# Minibinder design against an Ig-like domain of the CSF-1 receptor

An exposed β-strand poses a particular chemical problem: its backbone groups must trade water for well-aligned hydrogen bonds, while its polar, aromatic and aliphatic side chains each need a suitable neighbour. The site here combined such a strand with nearby strands and loops, on an Ig-like C2-type domain of the human macrophage colony-stimulating factor 1 receptor. All structures and outcomes were computed, so they describe predicted interface quality without experimental support.

Target sequence: PVIEPSVPELVVKPGATVTLRCVGNGSVEWDGPPSPHWTLYSDGSSSILSTNNATFQNTGTYRCTEPGDPLGGSAAIHLYVKDP

Starting minibinder, 67 residues: SSSDYSLIFRDGKPYLRDANGVEREMPFKMELNKDMTITINFVDKDGKPHSTKDETKAIEAIAALLQ

Folding the sequences together gives this model.
Amino acid sequence: PVIEPSVPELVVKPGATVTLRCVGNGSVEWDGPPSPHWTLYSDGSSSILSTNNATFQNTGTYRCTEPGDPLGGSAAIHLYVKDP
Amino acid sequence: SSSDYSLIFRDGKPYLRDANGVEREMPFKMELNKDMTITINFVDKDGKPHSTKDETKAIEAIAALLQ
Repeated sequence: PVIEPSVPELVVKPGATVTLRCVGNGSVEWDGPPSPHWTLYSDGSSSILSTNNATFQNTGTYRCTEPGDPLGGSAAIHLYVKDP
Repeated sequence: SSSDYSLIFRDGKPYLRDANGVEREMPFKMELNKDMTITINFVDKDGKPHSTKDETKAIEAIAALLQ
């Protein structure tokens, strides 16, 4: 699968709007820190995590996988929300 | 508090997820816009329809339906 933004790490200020999009050939899913404050939109081959108010609680590594793929592809992004 | 809830729209089915990870189907919809933003459509407790990109306000209004 492919994550947008296509970077290994994303650094944002508290209160920022963050959108993490994963796209695959089949079904995709996010595996990241249990986090309040995300909105999840998922359809078929696309899954989007969105927040309009990032906090330090959102900091962590978010991995997107294709669970129906026996070859087990994955992609990851680390979100770092700065302290004030 | 709305900070304890998440909105989940999975294959056309809308859920409100609480802090314990429990998901309840709730009457809202999401639309993915061309600019990759998400519009949330719901009817509030007074029966008034809303269409908003403000996730925090949408969560608060939708969670209030549990009252």

At the outset, the binder's first strand paired with the target backbone at L40 and S42. Binder F9, M30 and L32 gathered around target Y41, and the start of the binder's helix met target N52. Each step edited the template, meaning the best binder up to that point.

1. F9→I/D11→N/E55→L changed two strand-pairing residues and the start of the helix. F9 had paired with target L40 and S42 and leaned on Y41, D11 had hydrogen-bonded to S42 and G44, and E55 had contacted T39 and S50 through N52. The variant ranked lower and could not be placed reliably on the target. Losing the aromatic ring or the glutamate's hydrogen bonds may have contributed.

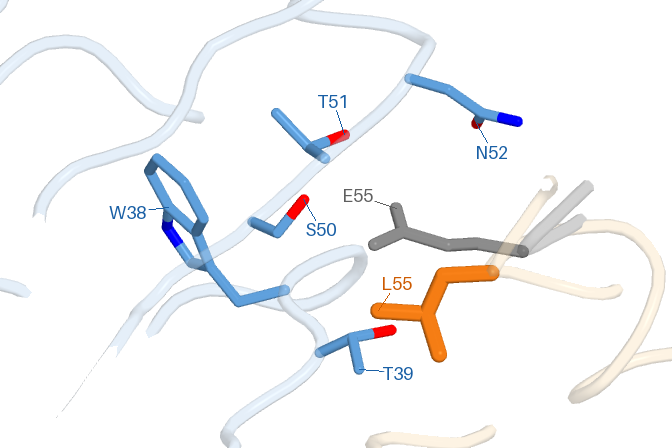
E55→L near target T39, S50 and N52, with the old side chain gray, the new one orange and target residues blue. Only one of the repeated predictions is pictured each time, with dashes for its possible hydrogen bonds; the text goes by what most predictions agree on, which may be fewer bonds.

2. E55→P alone replaced the glutamate that lay against target T39, S50 and T51 and hydrogen-bonded to S50 and the N52 backbone. Predicted affinity fell, and the binding mode became uncertain. Proline cannot form those side-chain bonds, which probably mattered in this sequence background.

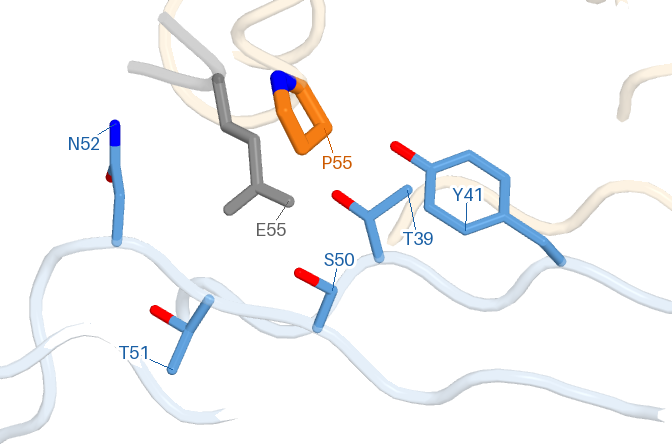
E55→P beside target T39, S50, T51 and N52.

3. I8→T/F9→R/M30→Q put polar residues where I8 had covered target L40, F9 had covered Y41, and M30 had spanned T39 and Y41. The result was inferior by the score. No dependable complex emerged, plausibly because these side chains were more costly to bury.

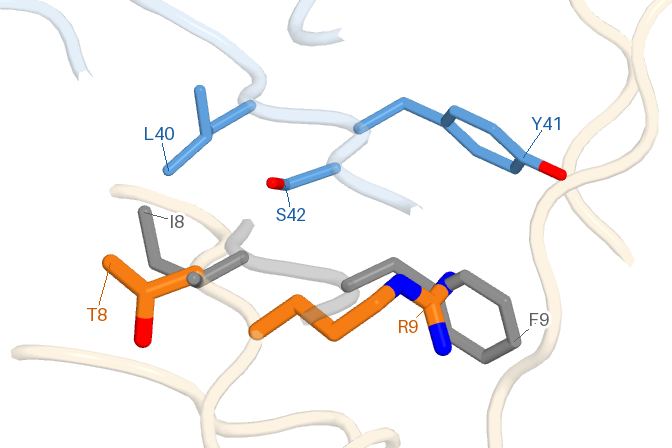
F9→R and I8→T with target L40, Y41 and S42.

4. In Y5→N/L7→S/M30→S, the outgoing Y5 had grazed target H37, L7 had paired with the L40 backbone, and M30 had rested on T39 and Y41. These edits were predicted to destabilize the complex, and its geometry was unresolved. Small polar residues may have left the pairing strand without enough hydrophobic support.

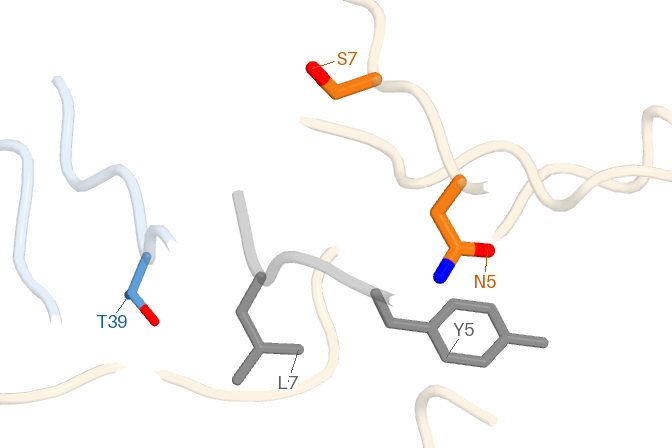
L7→S and Y5→N with target T39.

5. L7→E/I8→P/I38→F altered L7 and I8, both partners of target L40, and I38, which had lightly contacted target T39, Y41, I48 and S50. This design ranked below the template, with no trustworthy placement. Proline lacks an amide hydrogen and tends to distort strands, making it a suspect, although its effect was not isolated.

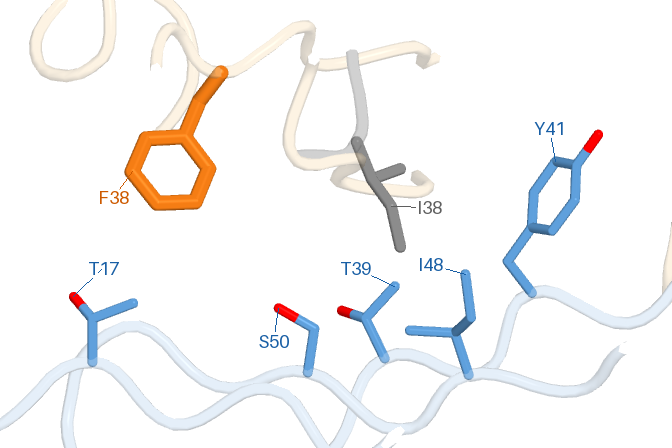
I38→F among target T39, Y41, I48 and S50.

6. L7→F/D11→E/E31→D enlarged the residues paired with target L40 and S42 and shortened one that skimmed target Y41. Predicted affinity dropped. Without a reliable model of the new contacts, crowding by the phenylalanine was only one possible explanation.

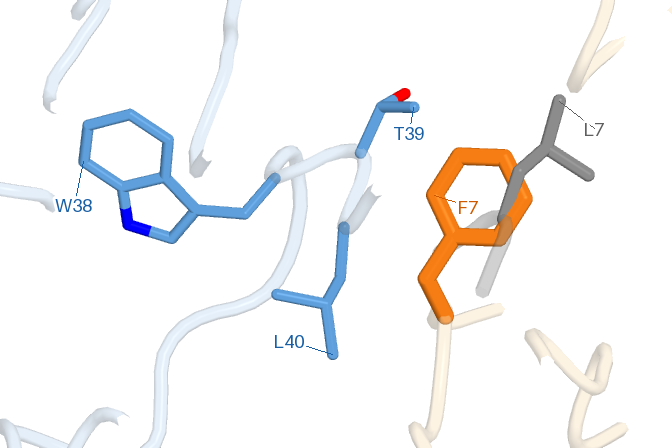
L7→F opposite target W38, T39 and L40.

7. F9→Y/P27→D/M36→G/E55→P ranged across the binder. F9 had lain against target Y41, M36 against R21, and E55 against T39 and S50 through N52, while P27 had no lasting target contact. The combination ranked higher and became the template. Y9 preserved the strand pairing and Y41 contact, the G36 backbone hydrogen-bonded to target R21, and P55 settled against T39 and N52. Binder Y5 also gained backbone pairing with target H37, and binder I59 came to rest on that histidine. The longer pairing may explain the gain, but no single edit could be credited. E55→P had ranked lower alone, so its accompanying edits evidently mattered.

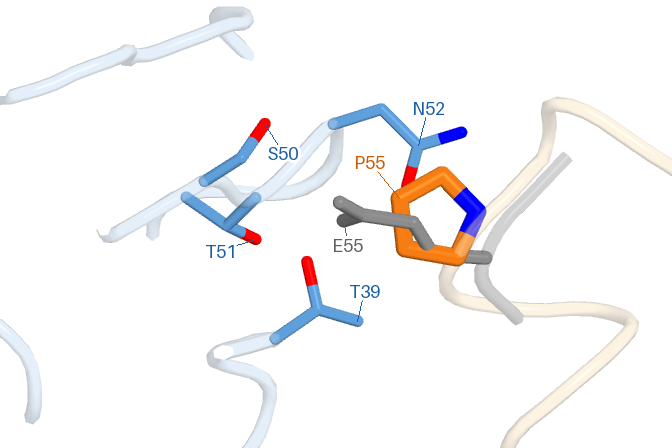
E55→P with target T39, S50, T51 and N52.

8. L7→I/M30→A/E31→F came next. In the new template, L7 paired with target W38 and L40 and pressed on T39, M30 covered T39 and Y41, and E31 brushed Y41. Predicted affinity fell sharply, leaving no credible binding mode. Reshaping L7 while truncating M30 probably disturbed the cover over target T39.

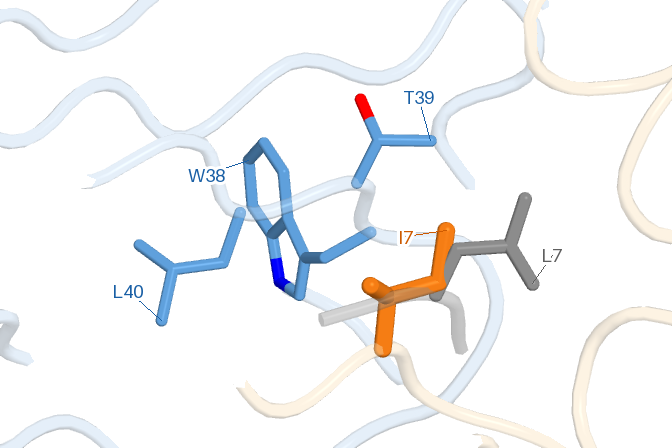
L7→I beside target W38, T39 and L40.

9. L7→V changed only the leucine that lay on target T39 and paired with W38 and L40. It ranked far lower, and the binder's position became uncertain. Valine suits β-strands and offers the same backbone groups, so leucine's longer reach or its branching farther from the backbone was probably important.

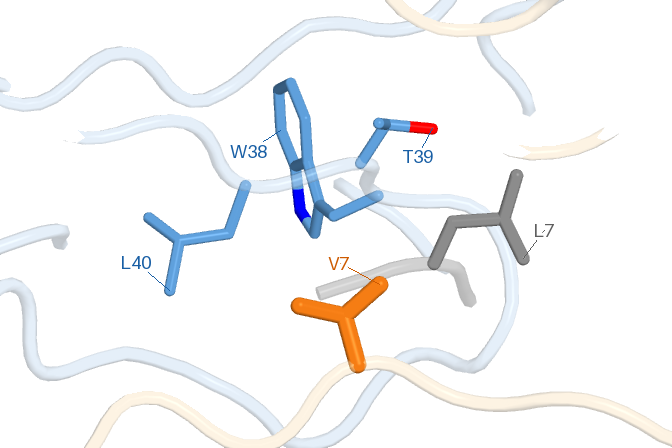
L7→V beside target W38, T39 and L40.

10. Before S3→Y/Y5→I/D11→E/I38→M, S3 had skimmed target P36 and H37, Y5 had paired with H37, D11 had bonded to S42 and G44, and I38 had contacted Y41 and I48. The variant was far inferior by the score. M38 additionally reached target S50, but I5 lost the H37 pairing and binder S6 lost its bond to target W38. Y3 only grazed target P36, and E11 kept its bonds but approached target D43. Strand fraying and repulsion between the acids were both plausible costs.

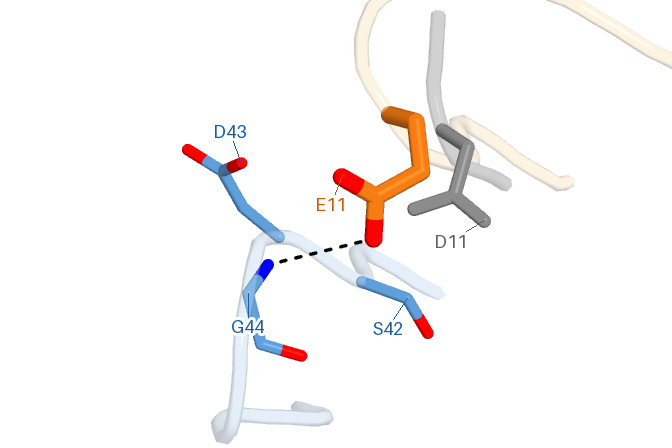
D11→E near target S42, D43 and G44.

11. I8→Y/Y9→N/D11→Q replaced the side chains lying on target L40 and Y41 and the aspartate bonded to S42 and G44. The design ranked lower. Those contacts survived, Q11 reached target D43 and binder R10 reached target L40, but binder L7 slipped off target T39. That loss, or the smaller side chain against Y41, may have outweighed the additions.

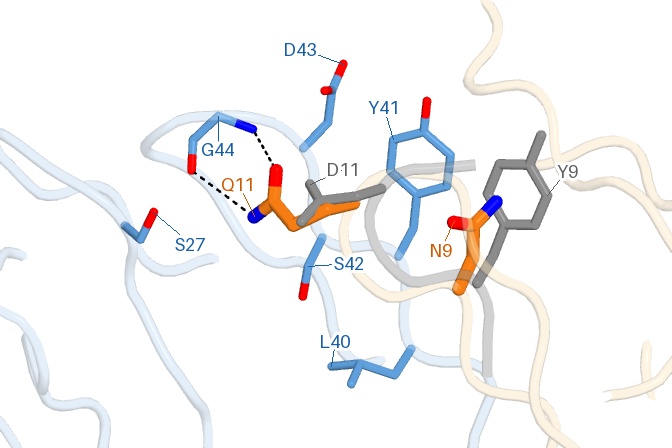
Y9→N and D11→Q along target L40 through G44.

12. Y9→E/E31→N/L32→V edited the surroundings of target Y41, which Y9 and L32 had contacted firmly and E31 faintly; L32 had also reached target I48. The complex was predicted to be strongly destabilized, and no reliable arrangement was found. A carboxylate and a shorter aliphatic group likely suited this largely nonpolar patch poorly.

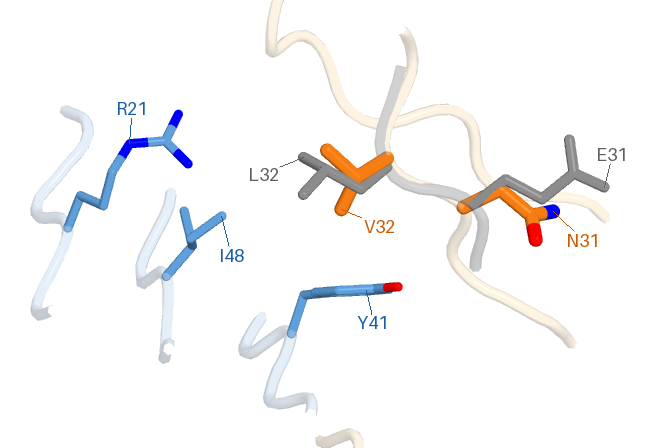
L32→V and E31→N with target R21, Y41 and I48.

13. S3→H/S6→D/I59→V centred on target H37, which S3 had brushed and I59 had rested against. S6 had hydrogen-bonded to the target backbone at S35, H37 and W38. A large fall in predicted affinity followed. H3 and V59 made no lasting contact, D6 merely grazed target S35 and W38, and binder Y5 and L7 lost their pairing with target H37 and W38, respectively. Binder D11 also neared the like charge of target D43. Aspartate cannot donate a hydrogen bond as serine's hydroxyl does, which may have helped open this end of the strand.

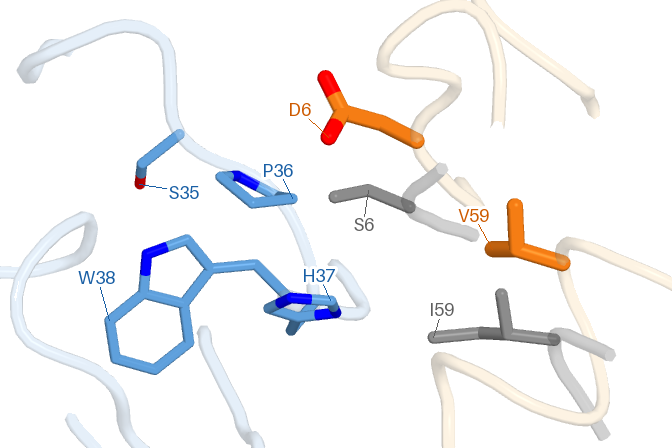
S6→D and I59→V by target S35, P36, H37 and W38.

14. F42→Y/H50→Q/A64→E involved binder residues in the fifth strand, sixth strand and helix, none in sustained contact with the target. The variant was superior by the score and was carried forward. The new residues also stayed off the interface, and binder P55 lost its contact with target T39. The contacts did not explain the gain; an effect on the binder's own fold was possible.

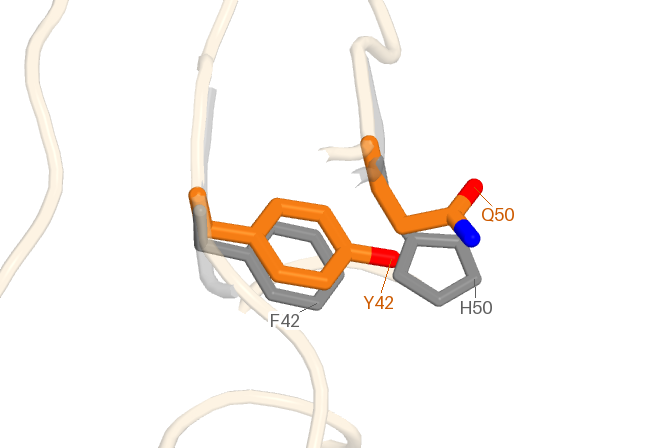
F42→Y and H50→Q, with no target residue close enough to draw.

15. L66→D placed an acid near the helix's C-terminus, where leucine had made no persistent target contact. Predicted affinity rose, and the edit entered the template. D66 was equally remote from the interface, so contacts offered no explanation, though aspartate may have better suited a position near solvent.

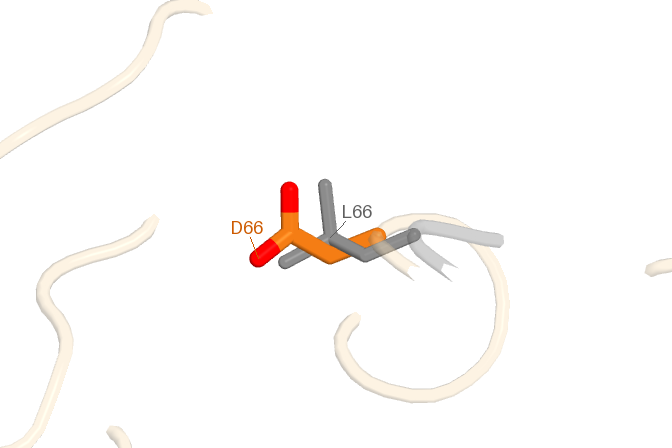
L66→D, with no target residue close enough to draw.

16. Y9→H exchanged the ring that lay against target Y41, on a residue paired with L40 and S42. The design ranked far lower. H9 retained these contacts, but binder S6 lost its bond to target H37 and its close fit against W38, and binder I59 left target T39. The smaller, more polar ring perhaps shifted how the whole binder sat.

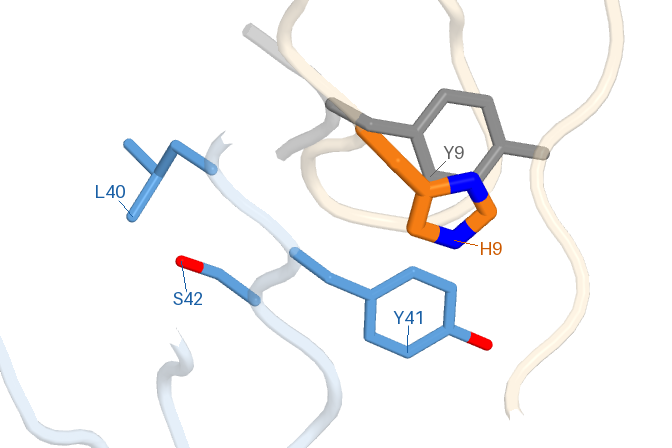
Y9→H with target L40, Y41 and S42.

17. S6→I replaced the serine that bonded to the target backbone at S35, H37 and W38 and nestled against W38. The edit was predicted to destabilize the complex. I6 still touched W38 but made none of the hydrogen bonds, suggesting that nonpolar contact could not substitute for the hydroxyl.

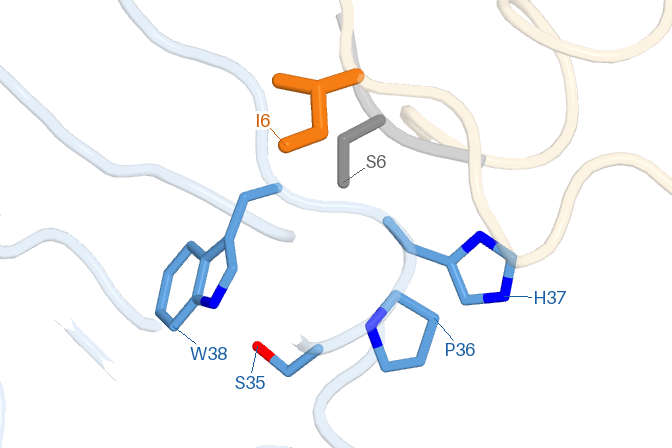
S6→I beside target S35, P36, H37 and W38.

18. R17→L/D54→Y/P55→D removed an arginine that had grazed target S35, an aspartate hydrogen-bonded to target N52, and a proline resting on N52. By the score this was far inferior, and the interface could not be modelled with confidence. Disruption of the N52 contacts at the start of the helix was a likely contributor.

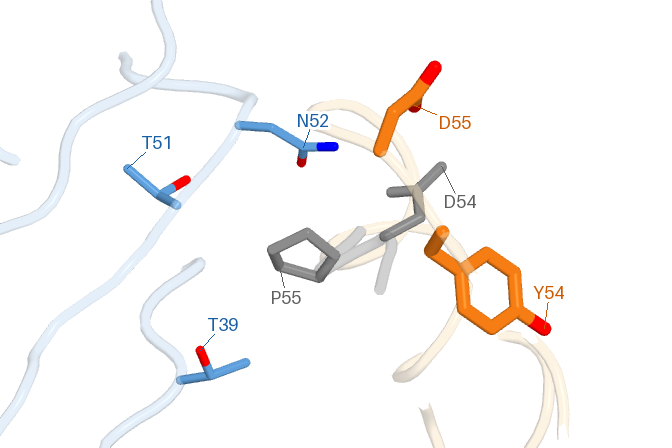
P55→D and D54→Y near target T39, T51 and N52.

19. D4→V/D11→Y/R17→Y/D54→S replaced charged residues with neutral ones. D4 and R17 had lightly touched target P36 and S35, D11 had paired with S42, and D54 had bonded to N52. Predicted affinity fell steeply, with no dependable placement of the binder. Lost polar contacts or altered loop shapes could have been responsible, but the edits could not be separated.

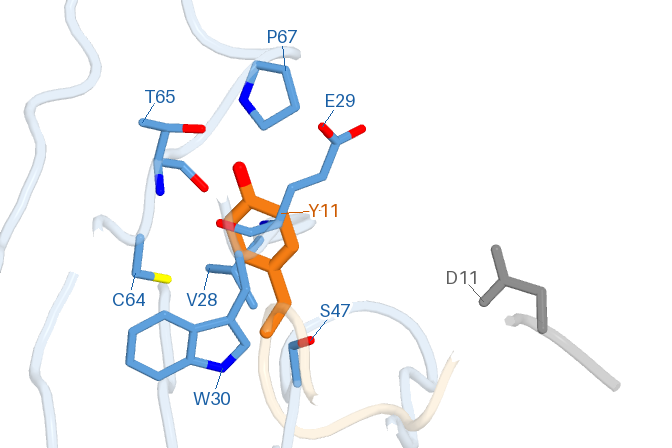
D11→Y with target V28, E29, W30 and S47.

The best design was the template from step 15, which ranked far higher than the start and had a confidently predicted interface. It carried F9→Y/P27→D/M36→G/F42→Y/H50→Q/E55→P/A64→E/L66→D.

Final sequence: SSSDYSLIYRDGKPYLRDANGVEREMDFKMELNKDGTITINYVDKDGKPQSTKDPTKAIEAIAELDQ

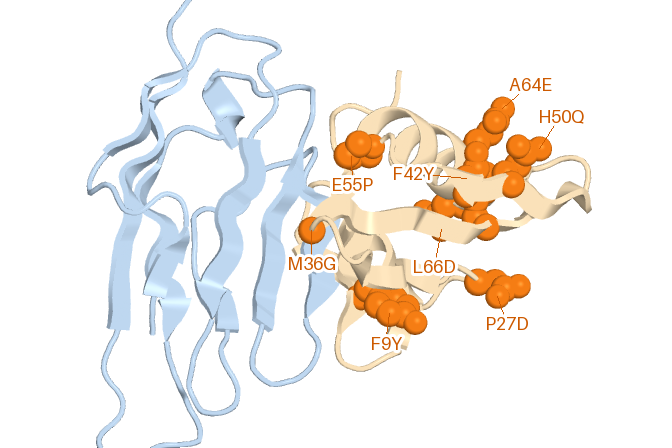
The whole final complex, with the target pale blue, the binder pale orange and side chains that differ from the start as orange spheres.

Against this target, the predictions favored a binder strand, from Y5 to the adjoining D11, paired with the target backbone from H37 to S42. The clearest side-chain preferences came from single edits: serine at binder position 6 to hydrogen-bond with the target backbone, leucine at 7 over target T39, and tyrosine rather than histidine at 9 against target Y41. Phenylalanine made the same contacts at 9 and was never compared with tyrosine in isolation.

Around that strand, the favored designs kept hydrophobic side chains: binder I8 on target L40, binder M30, L32 and I38 around target Y41, and binder I59 against target H37 and T39. Binder D54 and T56 supplied polar partners for target N52, with P55 resting alongside. Support for these positions was less direct, coming from modelled contacts and combined edits.

The predictions disfavored valine at 7, isoleucine at 6 and histidine at 9. More tentatively, they argued against proline within the pairing strand, small or charged replacements around target Y41, and an acid reaching toward target D43. They also favored some polar substitutions away from the interface, for reasons the contacts did not reveal.